# Tuning a nanobody against the repressor CsoR

CsoR is a bacterial transcriptional repressor that senses copper. The site considered here is a helical surface where arginines and glutamines sit among small residues and methionines. The binder is a 120-residue nanobody.

Target sequence: MSENQDMDDIDCCCEKNEETEEACPHCSGKHKVRDEAEFKTLMNRLKRIEGQVRGVEGMLENNAYCTDILMQVSAITSALNSFNKALLANHMKTCVADGIRNGDESVIDEFVVTLQKLMK

Starting nanobody: QVQLQESGGGLVQAGGSLRLSCAASGSILSIAYMGWYRQAPGKQRELLASIYPGGYKTYADSVKDRFTISRDNAKNTVYLQINSLKPEDTAVYYCNSDILTGGRDYDEYWGQGTQVTVSS

In silico complex, binder last:
Amino acid sequence: MSENQDMDDIDCCCEKNEETEEACPHCSGKHKVRDEAEFKTLMNRLKRIEGQVRGVEGMLENNAYCTDILMQVSAITSALNSFNKALLANHMKTCVADGIRNGDESVIDEFVVTLQKLMK
Amino acid sequence: QVQLQESGGGLVQAGGSLRLSCAASGSILSIAYMGWYRQAPGKQRELLASIYPGGYKTYADSVKDRFTISRDNAKNTVYLQINSLKPEDTAVYYCNSDILTGGRDYDEYWGQGTQVTVSS
Repeated sequence: MSENQDMDDIDCCCEKNEETEEACPHCSGKHKVRDEAEFKTLMNRLKRIEGQVRGVEGMLENNAYCTDILMQVSAITSALNSFNKALLANHMKTCVADGIRNGDESVIDEFVVTLQKLMK
Repeated sequence: QVQLQESGGGLVQAGGSLRLSCAASGSILSIAYMGWYRQAPGKQRELLASIYPGGYKTYADSVKDRFTISRDNAKNTVYLQINSLKPEDTAVYYCNSDILTGGRDYDEYWGQGTQVTVSS
């Protein structure tokens, strides 16, 4: 998987060479699968989550009260869930829209499977 | 809901110092992240410093040695000490928080801003 094919053939990410490629909405050959503002927002959310985890490390090192640590871990979990929801919403707006326009219902089935796995 | 109120801005001569305050109010289950930004006329809003529970802090390279962020949890207030001020530090300074409140996944809050003006 980590084989380093020359990226010039990335437009062929839907090529079977990498296998799992069939449902690649962002690989539909369009570099605009995500807009820059949305990418920046998602990245900022991840950077915030990283800072929250580092904050918990400090709490643990300083023997913070267990309940306070648990509350912060709960906040991190919620932030990750919110990040997942944002990713799914973007994927639905792009992948589902493209699939419907192209008559490809398999994209919807894959989306449903993904939702089922995340809701456990 | 949560409200953020900045204070402590004003007119100061170059080389001077100010301490900005951001007081949080409203129904708060926990405070995970607090950040300070500034926006000069005609420029994009710029992140200056962040503080997390447990004391993890980050600073923009441009202000790293002049600005200090701190938190007083008893007062639910975050401070930004801004030293060795230069005319280019003139801007509206905003505080920001990403707060998880009961029943919600994620909310972002901004204060109204406080003006800092540095004269030469």

Residues are numbered sequentially along each chain, not by an antibody scheme. At the start, binder Y33, Y37, Y52 and D98 gather around target R48, while the nanobody's CDR3 loop also reaches target A75, S78 and K85.

All structures and outcomes here are computed predictions, plausible but unconfirmed by measurement. Each candidate is made from, and compared with, the best design so far, called the template.

## 1. A32D

Binder A32, in CDR1, has no steady contact with the target. Swapping in A32D is predicted to leave an equally good binder, so the template stays. The aspartate hydrogen-bonds to target Q52 and Q72 and rests against A75, and the pose shifts. The cost of stripping water from a charge may cancel the new bonds.

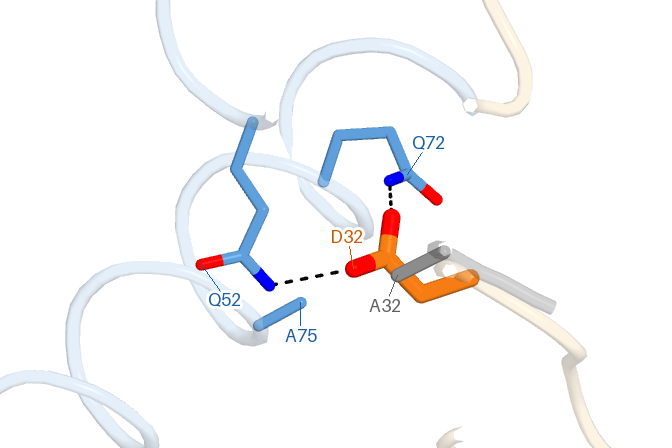
A32D beside target Q52, Q72 and A75, with the old side chain in gray, the new one in orange and target residues in blue. Dashes in these pictures mark polar contacts in a single prediction; only those that persist from model to model count as bonds in the text.

## 2. I31L

Binder I31, in CDR1, only grazes target Q72. The prediction for I31L is a neutral change, and it is not kept. L31 hydrogen-bonds to target Q72 through its backbone, so the side chain itself may matter little.

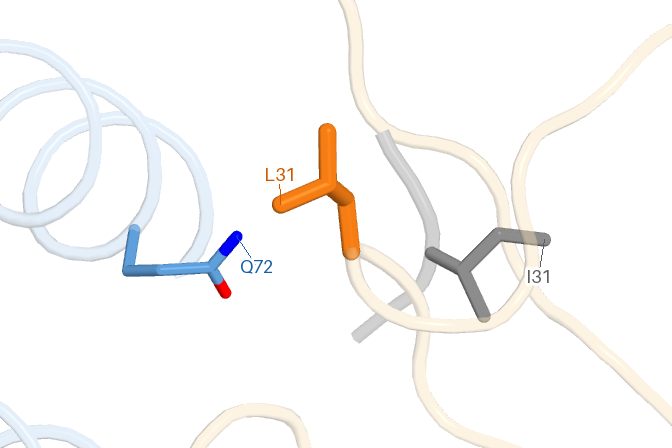
I31L beside target Q72.

## 3. I31L/G54L

I31L returns with a mutation at CDR2's G54, which lightly brushes target G55 and M59. For this pair, the computed binding verdict is strongly unfavorable. The nanobody can no longer be placed reliably. Since I31L alone is neutral, G54L is the likely cause, perhaps because a side chain here crowds the target or strains the loop.

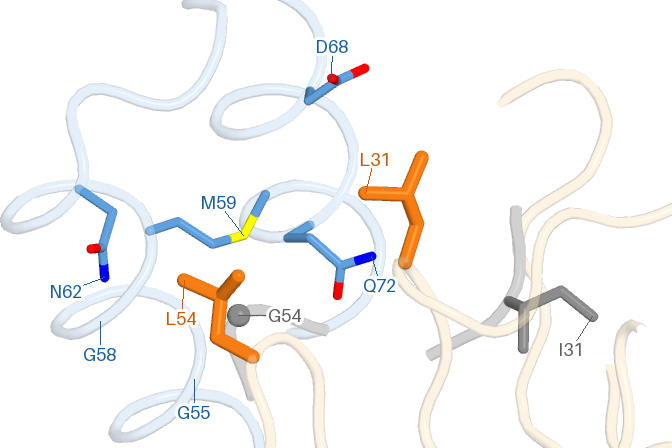
I31L/G54L with nearby target residues including G55, M59 and Q72.

## 4. Y52L

Binder Y52, in CDR2, lies across target R48, G51 and Q52. Following Y52L, the nanobody is expected to bind less tightly. Its pose is uncertain, so new contacts cannot be read. Glycine leaves a flat patch on a helix, which a tyrosine ring plausibly covers better than leucine does.

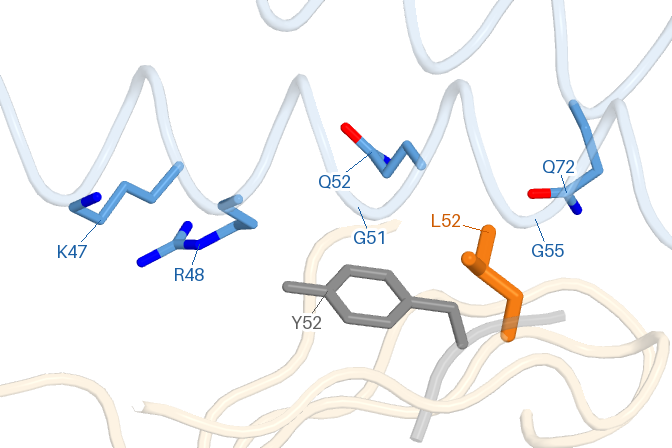
Y52L with target R48, G51, Q52 and their neighbors.

## 5. Y56Q

Binder Y56, in CDR2, rests on target G51 and R54. The Y56Q variant's affinity is estimated to be close to the template's, and it is not adopted. Glutamine still lies against target R54 and hydrogen-bonds to the backbone of G55, while a shifted pose adds CDR3 contacts. These may make up for the lost ring.

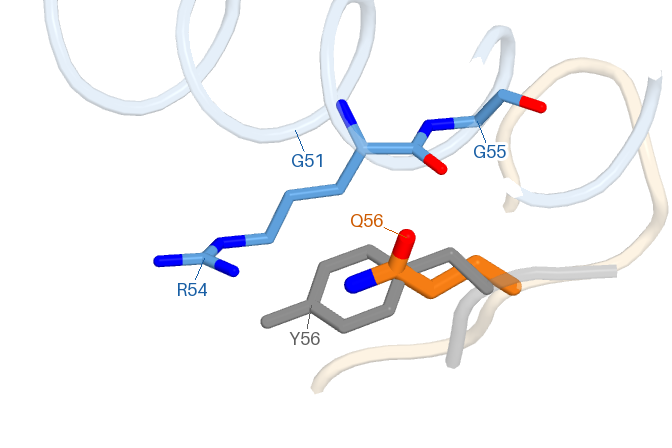
Y56Q beside target G51, R54 and G55.

## 6. Y33E

Binder Y33, in CDR1, leans on target R48. As modelled, Y33E leaves the nanobody binding less tightly, with no dependable pose. An acid near arginine sounds attractive, but it may not replace the broad surface of a ring.

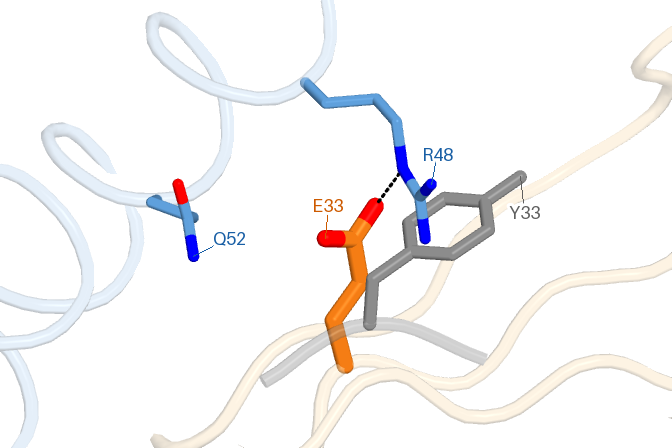
Y33E beside target R48 and Q52.

## 7. S30D/G54L

Binder S30, in CDR1, just reaches target Q72, and binder G54 skims target G55 and M59. Swapping in S30D/G54L is predicted to give a weaker binder. No clear pose emerges. Leucine at 54 is again a suspect, though the aspartate's own effect is unknown.

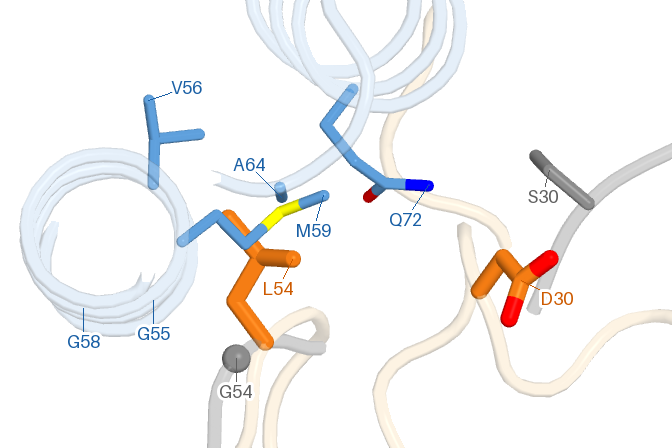
S30D/G54L laid onto the earlier design's pose, near target G55, M59 and Q72.

## 8. Y33F

This mutation removes the hydroxyl from binder Y33, the ring against target R48. The computed summary for Y33F is a neutral change, so tyrosine stays. Phenylalanine keeps the same contact. Together with Y33E, this suggests that the ring matters and the hydroxyl is dispensable.

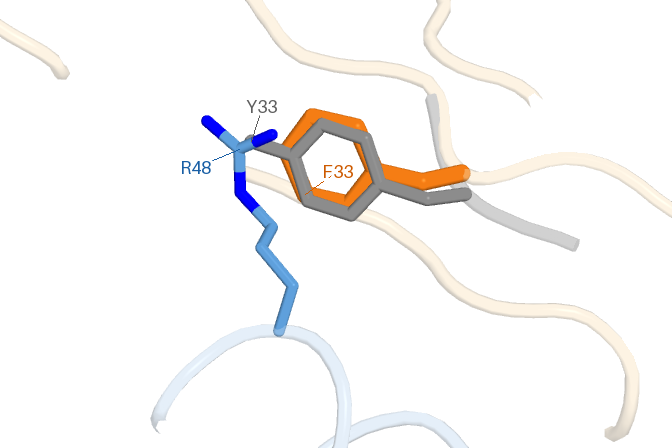
Y33F beside target R48.

## 9. Y56R

Binder Y56, on target G51 and R54, now becomes arginine. For Y56R, the predicted binding verdict is favorable, and it becomes the template. R56 lies against target R54 despite their like charges, which does not readily explain a gain. The benefit may arise elsewhere: binder S30 now hydrogen-bonds to target Q72, and binder Y106 settles onto target A75 and S78.

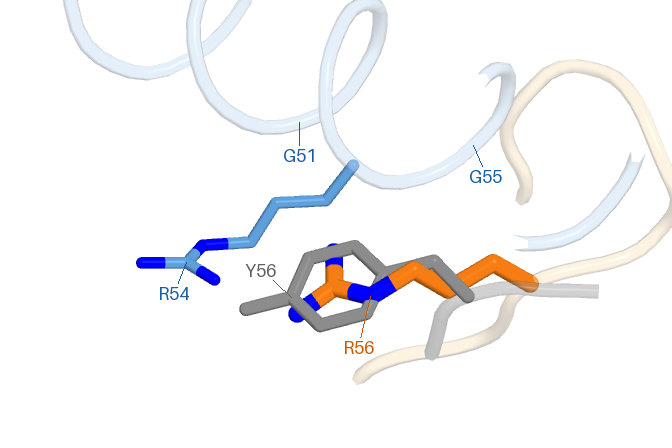
Y56R beside target G51, R54 and G55.

## 10. A32T/G54K

In this template, binder A32 sits against target Q52, and binder G54 grazes target M59. Following A32T/G54K, the nanobody is expected to bind far less tightly. It has no trustworthy pose. Neither mutation is isolated, but the result fits the earlier losses when G54 is replaced.

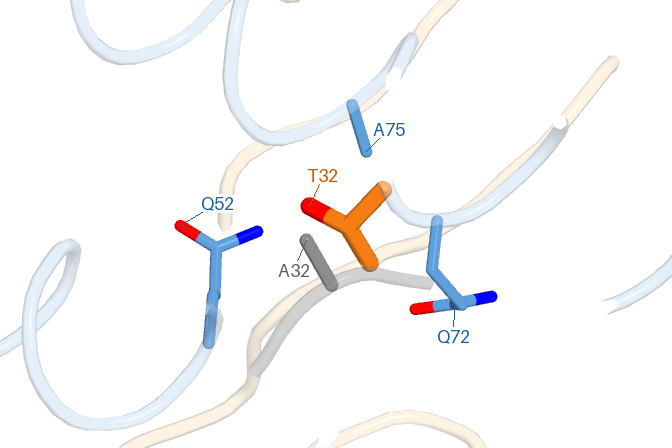
A32T beside target Q52, Q72 and A75.

## 11. L29R

Binder L29, in CDR1, makes no consistent target contact. The L29R variant's affinity is estimated to be lower than the template's. Arginine finds no partner either, while binder S30 loses its bond to target Q72 and binder Y106 loses contacts with target Q52 and S78. The effect seems indirect, perhaps through the shape of CDR1.

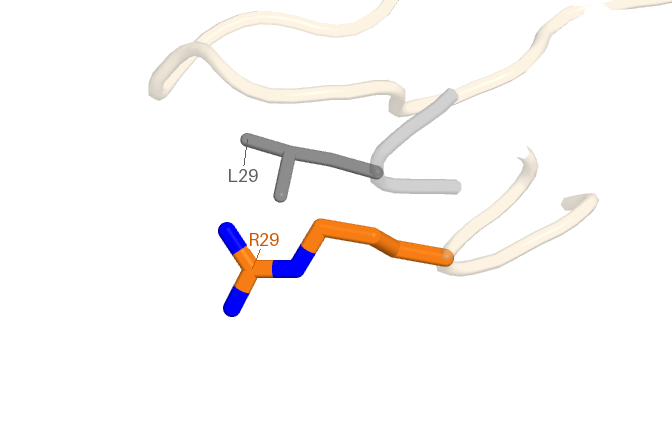
L29R, with no target residue close enough to be drawn.

## 12. P53G/R56Y

In CDR2, binder P53 presses on target Q52 and Q72, and binder R56 lies beside target R54. As modelled, P53G/R56Y leaves the nanobody binding more tightly, and it becomes the template.

G53 hardly reaches target Q72, and the restored Y56 again covers target G51 and R54. Binder D98 gains packing against target R48, while binder Y106 loses it at target A75. This design differs from the start only by P53G, so that mutation earns the credit. Removing proline's backbone constraint may let the loop settle better.

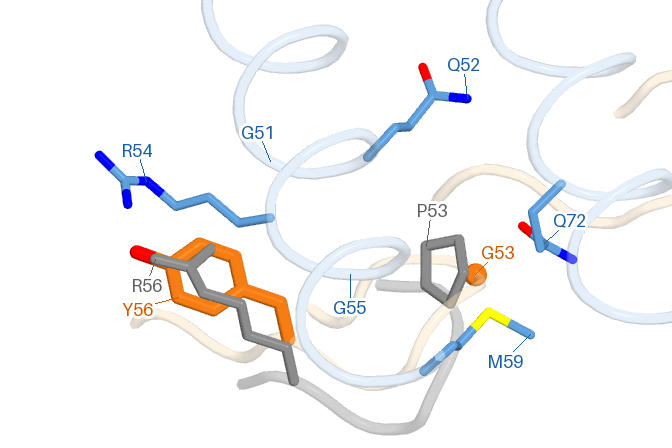
P53G/R56Y with nearby target residues including G51, Q52, R54 and Q72.

## 13. Y56T

Binder Y56 is back on target G51 and R54. Swapping in Y56T is predicted to make a weaker binder. Threonine only skims target R54 and G55, and binder D98 loses its packing on target R48. Unlike tyrosine, glutamine and arginine, it is probably too short to lie along target R54.

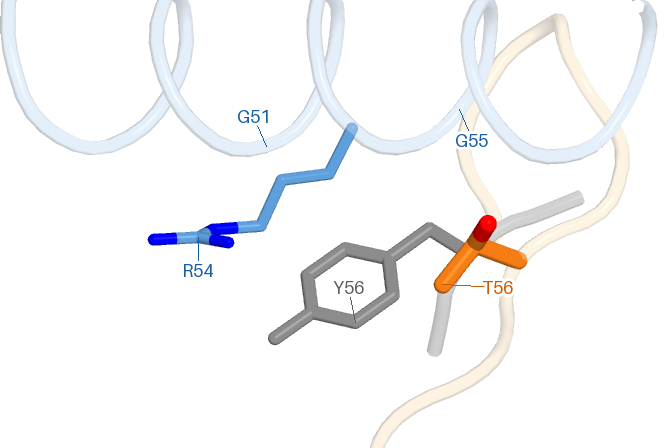
Y56T beside target G51, R54 and G55.

## 14. A32Y/Y56D

Binder A32 touches target Q52, while binder Y56 covers target G51 and R54. The prediction for A32Y/Y56D is a large setback, with no reliable pose. Tyrosine may crowd position 32, and aspartate may be too short at 56, but their effects cannot be separated.

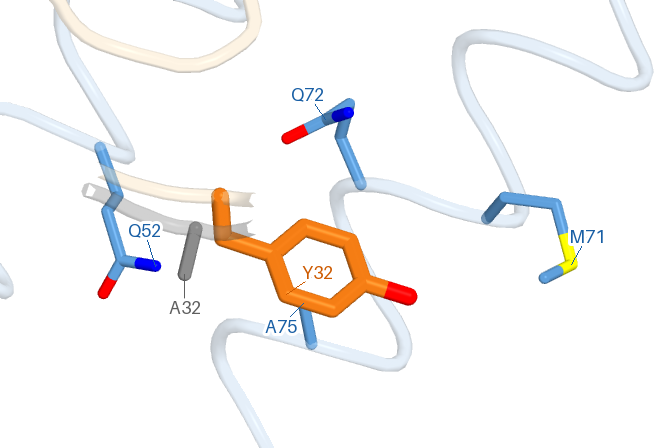
A32Y beside target Q52, M71, Q72 and A75.

## 15. S30V

Binder S30 hydrogen-bonds to target Q72. For S30V, the computed binding verdict is favorable, and the mutation joins the template. Valine gives up that bond and nestles against target M71 and A75. Covering this nonpolar patch is probably worth more than a hydrogen bond that water could also supply.

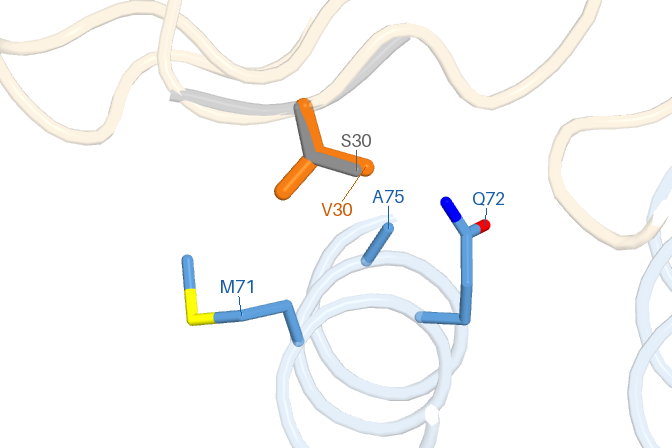
S30V beside target M71, Q72 and A75.

## 16. Y52K/Y106L

Binder Y52 spans target R48, G51 and Q52. In CDR3, Y106 hydrogen-bonds to target Q52 and covers A75, S78 and A79. Following Y52K/Y106L, the nanobody is expected to bind much less tightly.

K52 loses target R48, and L106 keeps only target S78 and A79. Binder V30, A32 and R104 also lose contacts, and new bonds to target Q72 and K85 apparently do not compensate. Either missing ring could be responsible, or both.

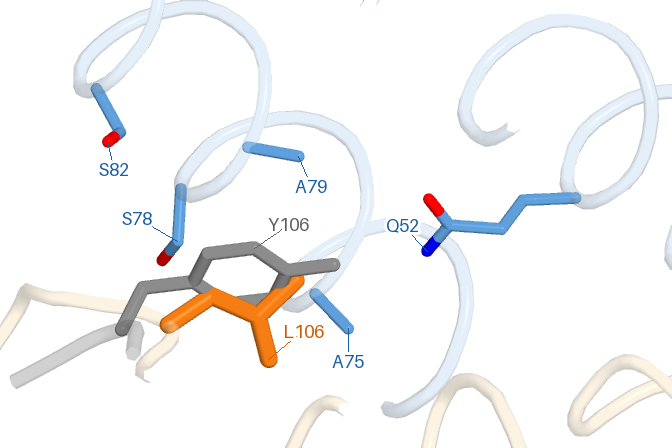
Y106L beside target Q52, A75, S78, A79 and S82.

## 17. G53T

Binder G53 makes only glancing contact with target Q72. The G53T variant's affinity is estimated to be close to the template's, so glycine stays. Threonine meets target G55, M59 and Q72 without a net gain. This fits the idea that the earlier benefit comes from removing proline.

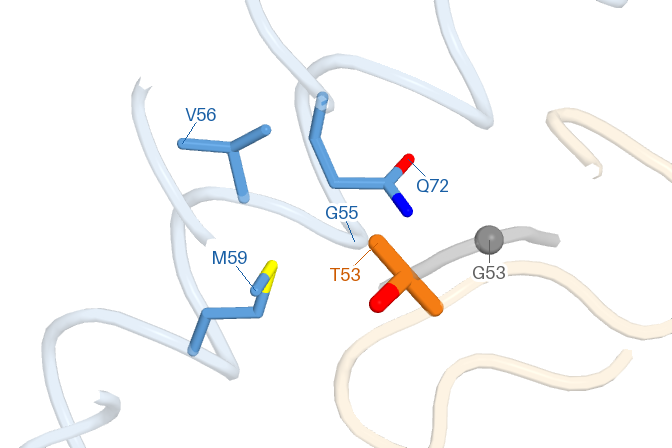
G53T beside target G55, V56, M59 and Q72.

## 18. L29Q/Y106H

Binder L29 now rests on target M71, and binder Y106 links target Q52 with A75, S78 and A79. As modelled, L29Q/Y106H leaves the nanobody binding less tightly.

Q29 scarcely reaches target M71. H106 keeps target A79 and makes a backbone hydrogen bond to S78, but loses Q52 and A75, while neighboring CDR3 residues change partners. Reduced packing at either position could explain the loss.

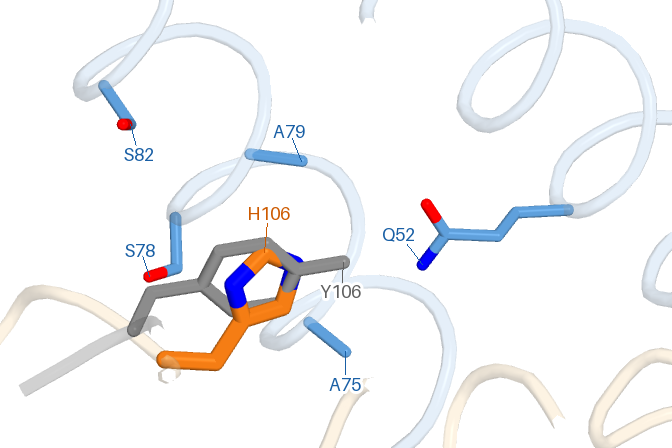
Y106H beside target Q52, A75, S78, A79 and S82.

## The resulting design

The best design is candidate 15, which carries S30V/P53G relative to the start. It is predicted to bind far better than the starting nanobody, with moderate confidence in the modelled interface.

Final sequence: QVQLQESGGGLVQAGGSLRLSCAASGSILVIAYMGWYRQAPGKQRELLASIYGGGYKTYADSVKDRFTISRDNAKNTVYLQINSLKPEDTAVYYCNSDILTGGRDYDEYWGQGTQVTVSS

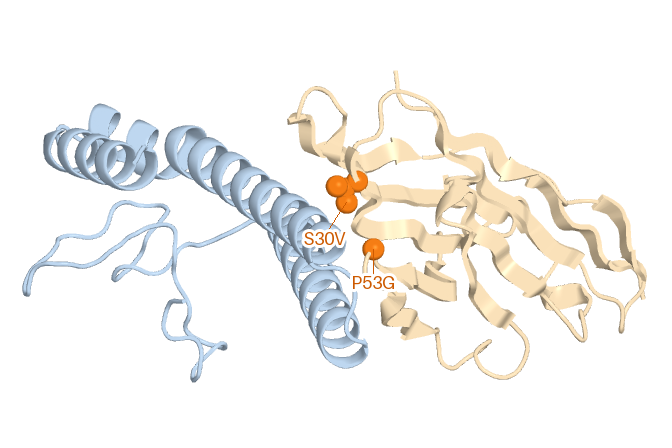
The whole final complex, with the target in pale blue, the binder in pale orange and side chains that differ from the start as orange spheres.

## What CsoR wants from a binder

The predictions favor surrounding target R48 with rings and polar partners. Binder Y33 and Y52 pack against it, Y37 and N96 supply hydrogen bonds, and D98 and E108 form salt bridges. Of these, only 33 and 52 are varied, and both do best as aromatics, with phenylalanine acceptable at 33.

Along target M71 to A79, the predictions favor nonpolar cover: valine at binder position 30 and, less certainly, leucine at 29 and tyrosine at 106. Binder position 56 suits a side chain long enough to lie along target R54, and binder position 53 accepts glycine or threonine.

They argue against proline at binder position 53, a short side chain at 56, glutamate at 33 and arginine at 29. Keeping binder G54 and avoiding a bulky ring at 32 also look prudent, although that evidence comes from paired mutations.